Side-chain replacements in a minibinder against an N-acetyltransferase domain

The binder covers a stretch of strands, with flanking loops and a neighboring helix, on an N-acetyltransferase domain-containing protein from Eubacteriales. This surface mixes aromatic and aliphatic side chains with charged ones.

The target sequence, which may be one domain of the protein: MELIRLYKSDFGALYKIMEESFPKDEIRAYSDQAALFDRSEFFAYGVKDESGKLKAFITFWHLNGFTFGEHFAVDPNERGAGLGAKILAEVLKTDGRRFCLEVELPETETAKRRIGFYERMGFTLNDFEYCQPPLGKDRKAVALKIMSTGGKLTQAEFEKVKAEIYKNVYGVL

The starting minibinder, 76 residues long: SREEEFRALAAEFLQIIQDAQAALRPIEFDVEHLLRAGPSAENWRNLVLAMESFERQAERHGRRNRELRRRVRAAA

Folding the sequences together gives this model.
Amino acid sequence: MELIRLYKSDFGALYKIMEESFPKDEIRAYSDQAALFDRSEFFAYGVKDESGKLKAFITFWHLNGFTFGEHFAVDPNERGAGLGAKILAEVLKTDGRRFCLEVELPETETAKRRIGFYERMGFTLNDFEYCQPPLGKDRKAVALKIMSTGGKLTQAEFEKVKAEIYKNVYGVL
Amino acid sequence: SREEEFRALAAEFLQIIQDAQAALRPIEFDVEHLLRAGPSAENWRNLVLAMESFERQAERHGRRNRELRRRVRAAA
Repeated sequence: MELIRLYKSDFGALYKIMEESFPKDEIRAYSDQAALFDRSEFFAYGVKDESGKLKAFITFWHLNGFTFGEHFAVDPNERGAGLGAKILAEVLKTDGRRFCLEVELPETETAKRRIGFYERMGFTLNDFEYCQPPLGKDRKAVALKIMSTGGKLTQAEFEKVKAEIYKNVYGVL
Repeated sequence: SREEEFRALAAEFLQIIQDAQAALRPIEFDVEHLLRAGPSAENWRNLVLAMESFERQAERHGRRNRELRRRVRAAA
């Protein structure tokens, strides 16, 4: 299966996987997520099977000086085949810049396993206080941590990364 | 100082250039896929979408450049 660009016409299939893969507070409402496809800094890629069914996707943002991965999910029926690692490796290779992402705190086995996966892919866990702001009126803030390629962020780098994400991804200053 | 201001503004321009270069890599990736996949009704549409993506990136980074250029002229 080859990694391909996803467009707004793919959004319904993408959002179905997103709803199945993330807590409600970590995703936007349908129309708000769909509107991201109109943003020039937002990108969505995925893998489809031979019938054209979406099996996995990754969304990311080109921000000032770095790339921010927002949502990354593999259809549960495709897990265990190494598809996630293959997708992320290709995105990192094509992108060529420092890549940052949010992860849940390492308080559950699932969260620890995801951190371990990203570490094997070249990410480092940063120990700065961070949260995802509420994504809408009926969404709560989510305590998270930033992981980054290219090593740990300095305090100054973290402040820049957080400010860019808050401003451009979440619309918060 | 004026030297610190010059270096900071020049570094901002360099960052715009680097960001623009990074923004083009996914478009190149998309077009390379389309070249391998060949023509279909879907792939003709996707080629147009890749061209539109290129236009949006040019507009985005052009705006950043024009704003920075105004600041550079004001500092000079």

All structures here are computed models, and the binding outcomes are predictions drawn from them rather than measurements. Each variant is made from the best design so far, called the template, and compared with it. Replacements are always in the binder.

1. Is Glu42 to Asp with Arg56 to His an upgrade over the starting design? No, it's a predicted downgrade, and the template stays. Both sit in the binder's second helix. Glu42 grazes target Lys48, whereas the shorter Asp has no steady contact, and His56 brushes target Ser40 much as Arg does. These marginal contacts do not clearly explain the loss.

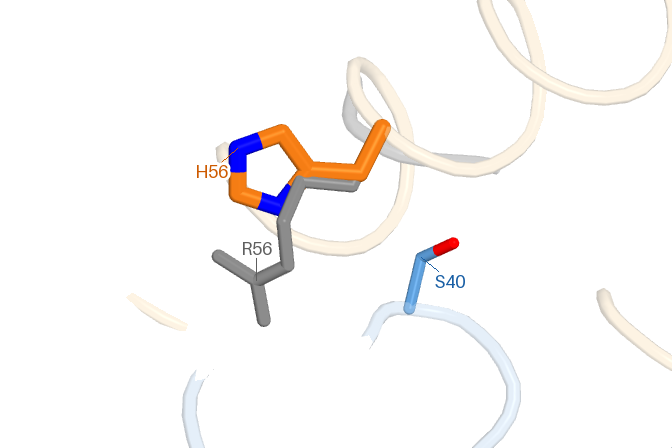
Arg56 to His beside target Ser40, with the old side chain gray, the new one orange and the target blue. Throughout, dashed lines are the polar contacts of just the one model drawn; the text goes by what most predictions agree on, which may be fewer bonds.

2. Can you tell me how binding shifts, if at all, with Arg56 to Tyr? It shifts far downward in the prediction, so Arg stays. Arg56 only skims target Ser40, yet the variant has no reliable placement on the target. A bulky ring may fit this polar edge poorly, though the original contact gives little reason for so large an effect.

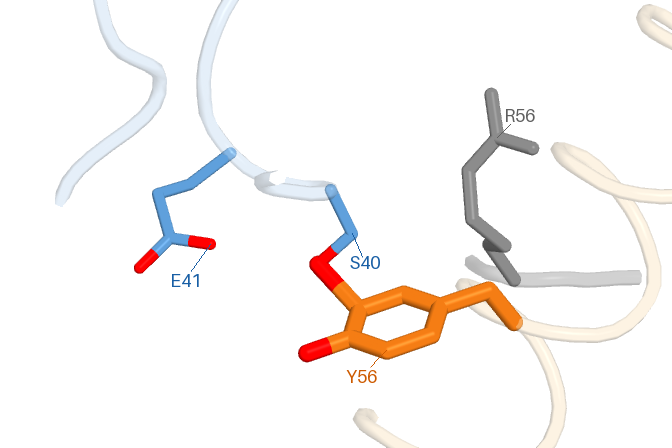
Arg56 to Tyr near target Ser40 and Glu41.

3. In what direction, if any, would Asp19 to Pro with Arg36 to Glu move binding? Sharply downward, as modeled, and both are dropped. In the first helix, Asp19 lies against target Asn64, hydrogen-bonds to the Gly65 backbone and forms a salt bridge with Arg97, while binder Arg36 pairs with target Glu2. The variant cannot be placed with confidence. Proline may distort the helix, and Glu36 may repel Glu2.

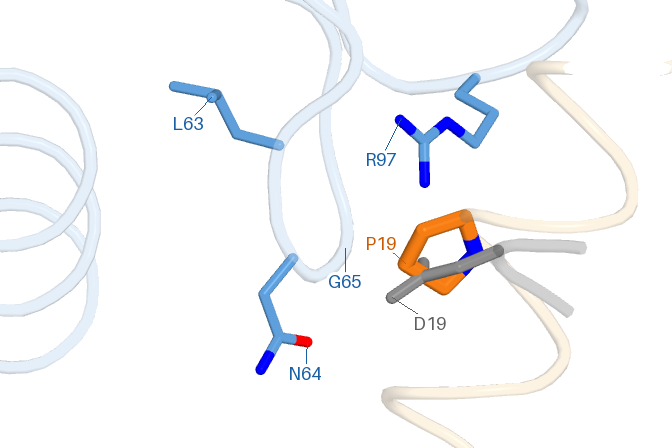
Asp19 to Pro, overlaid on the template's pose, with target Leu63, Asn64, Gly65 and Arg97.

4. Is Ala50 to Asn an upgrade over the template? No, it's a large predicted downgrade, so Ala stays. Ala50, in the second helix, has no lasting target contact, but with Asn the modeled complex becomes uncertain. Lost contacts cannot explain this. Asn is more polar and less suited to helices, and either property could matter.

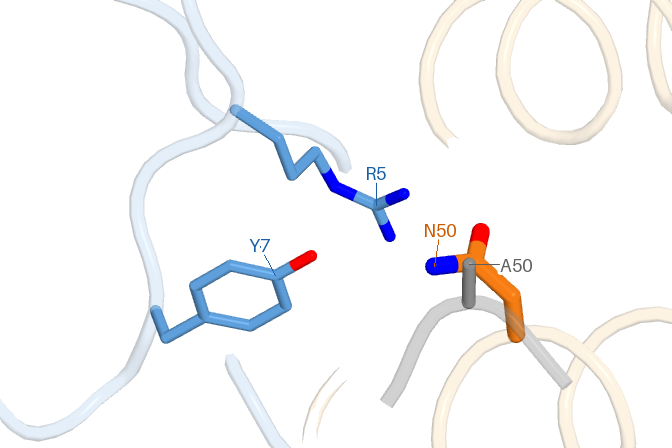
Ala50 to Asn near target Arg5 and Tyr7.

5. How does binding shift, if at all, with Leu49 to Ile and Arg60 to Phe? It shifts far downward in the model, and neither is kept. On the second helix, Leu49 rests against target Tyr7, while Arg60 lies along target Glu41 and hydrogen-bonds to the His62 backbone. No dependable arrangement emerges for the variant. Phe cannot make that hydrogen bond, a plausible cause, although Ile may contribute.

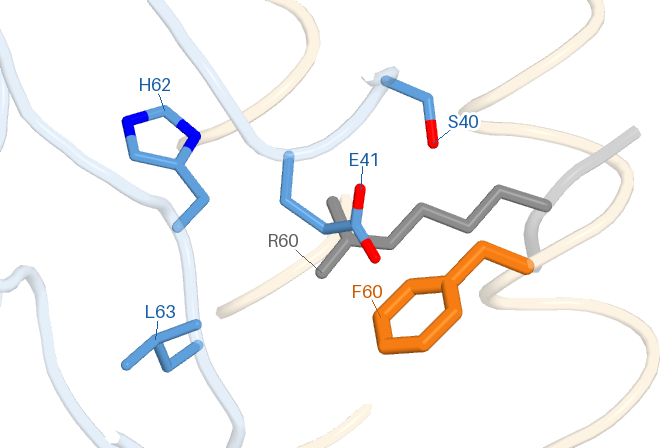
Arg60 to Phe with target Ser40, Glu41, His62 and Leu63.

6. In what direction, if any, would Asn46 to Asp with Ser53 to Asp move binding? Upward, by prediction, and both second-helix replacements enter the template. Position 46 sits against target Tyr7 before and after. Ser53 hardly reaches target Arg5, whereas the negatively charged Asp forms a salt bridge with it. That pairing may help, but the variant does not separate the two replacements.

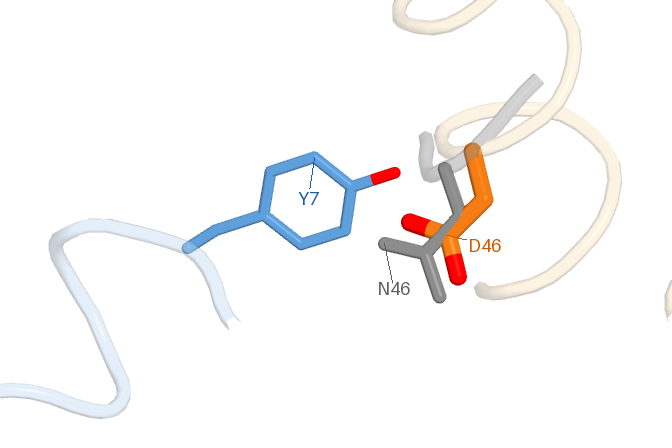
Asn46 to Asp beside target Tyr7.

7. Is Ala11 to Glu with His33 to Arg an upgrade? No, it's a steep computed downgrade, and the template stands. In the first helix, Ala11 has no steady target contact, while His33 hydrogen-bonds to target Glu2 and leans on Ile4. The variant's placement is unreliable, so its contacts cannot show which replacement is responsible.

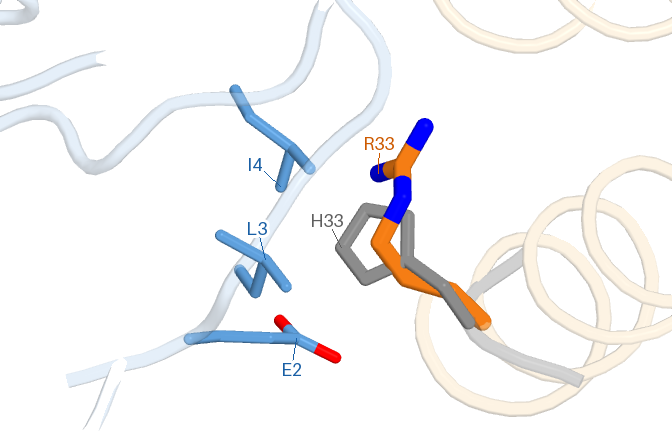
His33 to Arg with target Glu2, Leu3 and Ile4.

8. Can you say how binding shifts, if at all, with Gln18 to Glu and Ala50 to Val? It shifts upward in the prediction, and both are carried forward. Position 18, in the first helix, makes no steady contact either way. Val50 just reaches target Tyr7, which Ala does not. A little more nonpolar bulk near that ring may help, but an effect of Glu18 cannot be excluded.

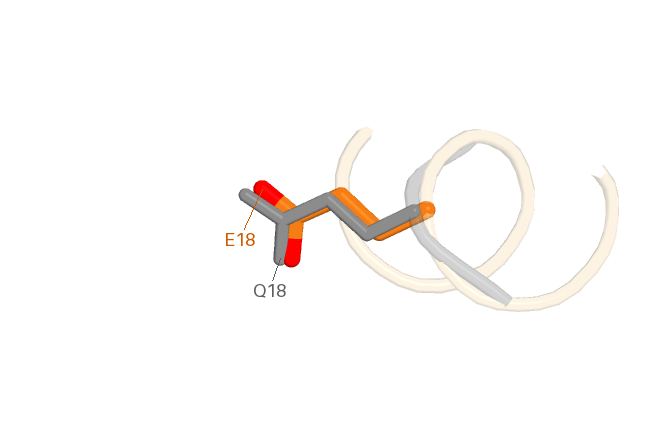
Gln18 to Glu, with no target residue near enough to be drawn.

9. In what direction, if any, would Arg60 to Asn move binding? Downward, as computed, so Arg stays. Asn gives up the contact with target Glu41 and the hydrogen bond to the His62 backbone, and merely brushes Ser40. Binder Asp19 also loses its contact with target Asn64. The site seems to suit Arg's long reach and its positive charge beside an acidic residue.

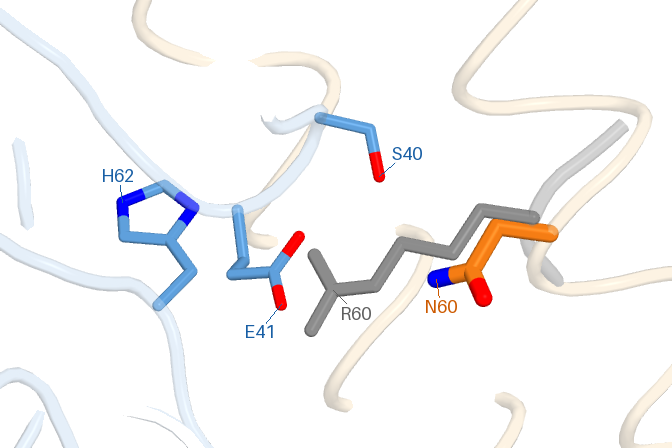
Arg60 to Asn with target Ser40, Glu41 and His62.

10. Is Arg36 to Tyr an upgrade over the template? No, it's a large predicted downgrade, and it is discarded. Arg36 forms a salt bridge with target Glu2, which a neutral Tyr cannot reproduce, and the variant has no convincing position on the target. This suggests that positive charge matters here, consistent with the earlier variant carrying Glu36.

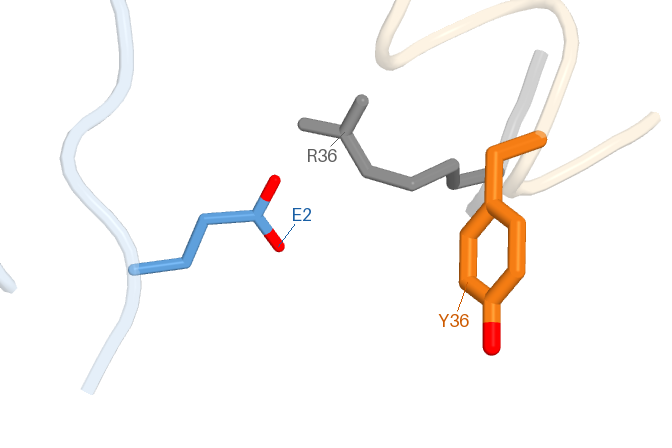
Arg36 to Tyr, overlaid on the template's pose, beside target Glu2.

11. How does binding shift, if at all, with Phe29 to Val and Arg56 to Glu? It shifts far downward in the model, and neither is kept. Phe29, in the first helix, nestles among target Leu3, Tyr45, Glu90 and Thr94, while Arg56 grazes target Ser40. The variant's complex is uncertain. Val is smaller and less favorable in a helix, and Glu56 may be repelled by nearby target Glu41, so either could be responsible.

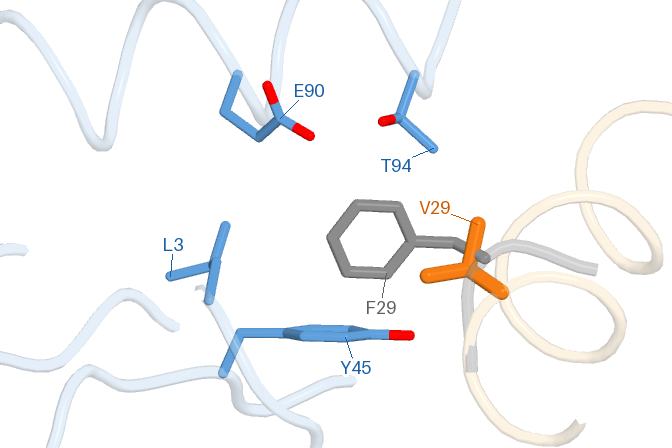
Phe29 to Val among target Leu3, Tyr45, Glu90 and Thr94.

12. In what direction, if any, would Pro26 to Phe move binding? Upward, by prediction, and Phe26 joins the template. In the first helix, Pro26 touches target Phe43, Tyr45 and His62, with a backbone hydrogen bond to Tyr45. Phe lacks that bond but keeps those neighbors and also reaches target Phe60, Thr94 and Asp95. Its ring probably fills this largely aromatic hollow better, and removing proline may steady the helix. Elsewhere, binder Gln15 meets target Gly65, binder Arg25 gains a hydrogen bond to the target's Thr94 backbone, and binder Arg64 gains one to target Asn64, which loses its contact with binder Asp19.

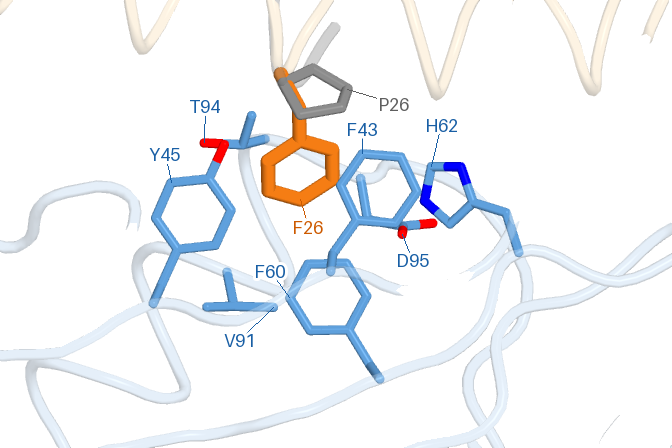
Pro26 to Phe among target Phe43, Tyr45, Phe60, His62, Val91, Thr94 and Asp95.

13. Is Arg56 to Ser an upgrade? No, it's a sideways move in predicted binding, and the template keeps Arg. Both side chains only skim target Ser40. Arg's length and charge appear dispensable in this template, so the earlier loss with Tyr may reflect the ring introduced more than the Arg removed.

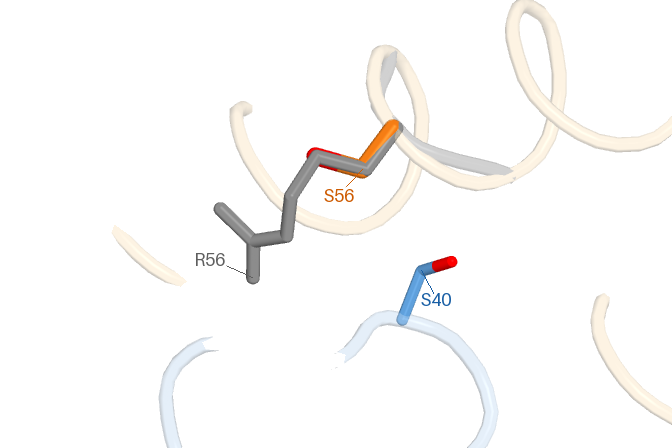
Arg56 to Ser beside target Ser40.

14. Can you tell me how binding shifts, if at all, with Val50 to Ile and Asp53 to Asn? It doesn't shift appreciably in the model, and the template stays. Ile50 brushes target Tyr7 as Val does. Asn53 loses the salt bridge and retains only a faint contact with target Arg5. The bridge therefore seems inessential here, unless Ile offsets its loss.

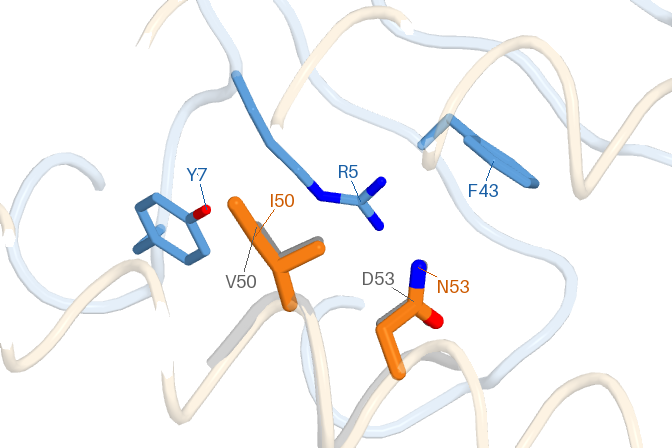
Asp53 to Asn and Val50 to Ile with target Arg5, Tyr7 and Phe43.

15. In what direction, if any, would Glu18 to Gln with Phe29 to Ala move binding? In neither; predicted binding stays about level, and the template is unchanged. Position 18 lightly touches target Arg97 in both forms. Ala29 gives up the ring's contacts with target Leu3, Tyr45, Glu90 and Thr94, so the contacts do not explain the result. Perhaps Phe26 now provides enough anchoring nearby.

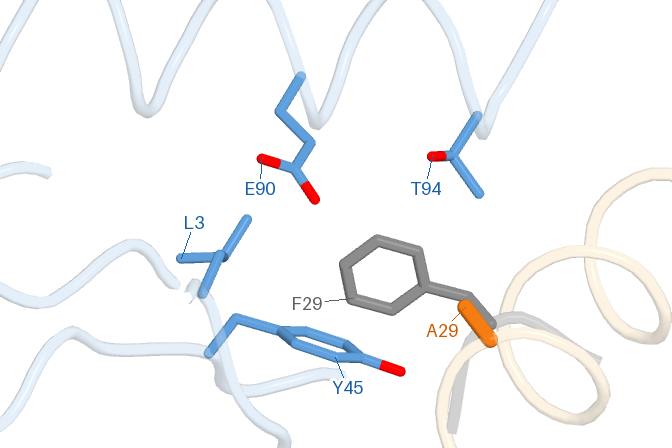
Phe29 to Ala with target Leu3, Tyr45, Glu90 and Thr94.

16. Is His33 to Arg with Asp53 to Ser an upgrade? No, it's a computed sideways move, and neither is adopted. Arg33 still lies against target Glu2 and Ile4 but lacks the hydrogen bond to Glu2. Ser53 trades the salt bridge with target Arg5 for a hydrogen bond. Since Arg33 is tolerated here, the drop in variant 7 may stem from Glu11 or from that earlier template.

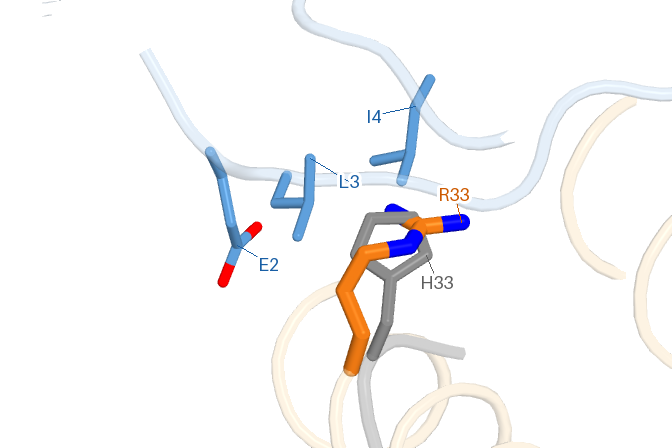
His33 to Arg beside target Glu2, Leu3 and Ile4.

17. How does binding shift, if at all, with Phe26 to Asn and Arg60 to Gln? It shifts far downward in the prediction, and both are dropped. Asn26 offers a hydrogen bond to target His62 in place of the ring's broad packing. Gln60 hydrogen-bonds to target Ser40 but leaves Glu41 and the His62 backbone. The new polar bonds apparently cannot replace what is lost, though each replacement's share is unknown.

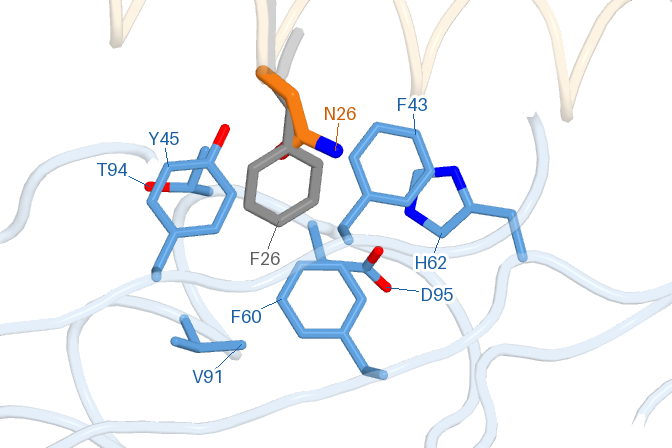
Phe26 to Asn among target Phe43, Tyr45, Phe60, His62, Val91, Thr94 and Asp95.

18. In what direction, if any, would Asp46 to Val with Leu49 to Met move binding? In neither; modeled binding roughly stays put, and the template is retained. Both positions rest against target Tyr7 before and after, while binder His33 loses its packing against target Glu2. The Tyr7 ring seems to accept varied side chains at these positions.

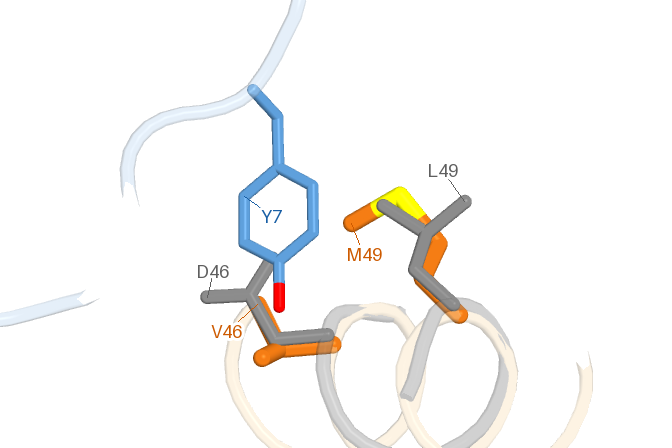
Asp46 to Val and Leu49 to Met beside target Tyr7.

The best design overall is variant 12, which is predicted to bind far better than the start and has a confidently modeled interface. It carries Gln18 to Glu, Pro26 to Phe, Asn46 to Asp, Ala50 to Val and Ser53 to Asp.

Its sequence: SREEEFRALAAEFLQIIEDAQAALRFIEFDVEHLLRAGPSAENWRDLVLVMEDFERQAERHGRRNRELRRRVRAAA

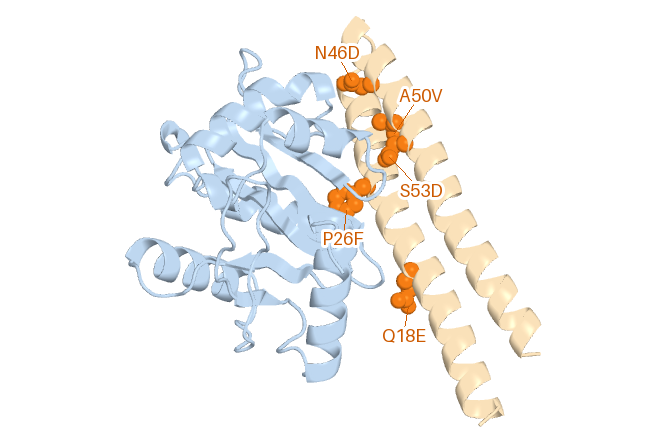
The whole final complex, with the target pale blue, the binder pale orange and the side chains that differ from the start as orange spheres.

What does this target want from a binder? The predictions favor a large aromatic side chain at binder position 26, set among target Phe43, Tyr45, Phe60 and His62. They also favor Arg at 36, paired with target Glu2, and Arg at 60, reaching target Glu41 and the His62 backbone. Single replacements support each of these choices. Binder Asp19 and Asp30 pair with target Arg97 and Arg5, respectively, though neither is tested alone.

Near target Tyr7, the predictions favor a nonpolar residue such as Val or Ile at binder position 50. With Phe26 present, paired replacements suggest latitude at binder positions 29, 33, 46, 49 and 53, and Ser serves about as well as Arg at 56. The predictions disfavor Tyr at 36 or 56 and Asn at 50 or 60. On the weaker evidence of paired replacements, they also argue against Pro at 19, an acid at 36 and a small polar residue at 26.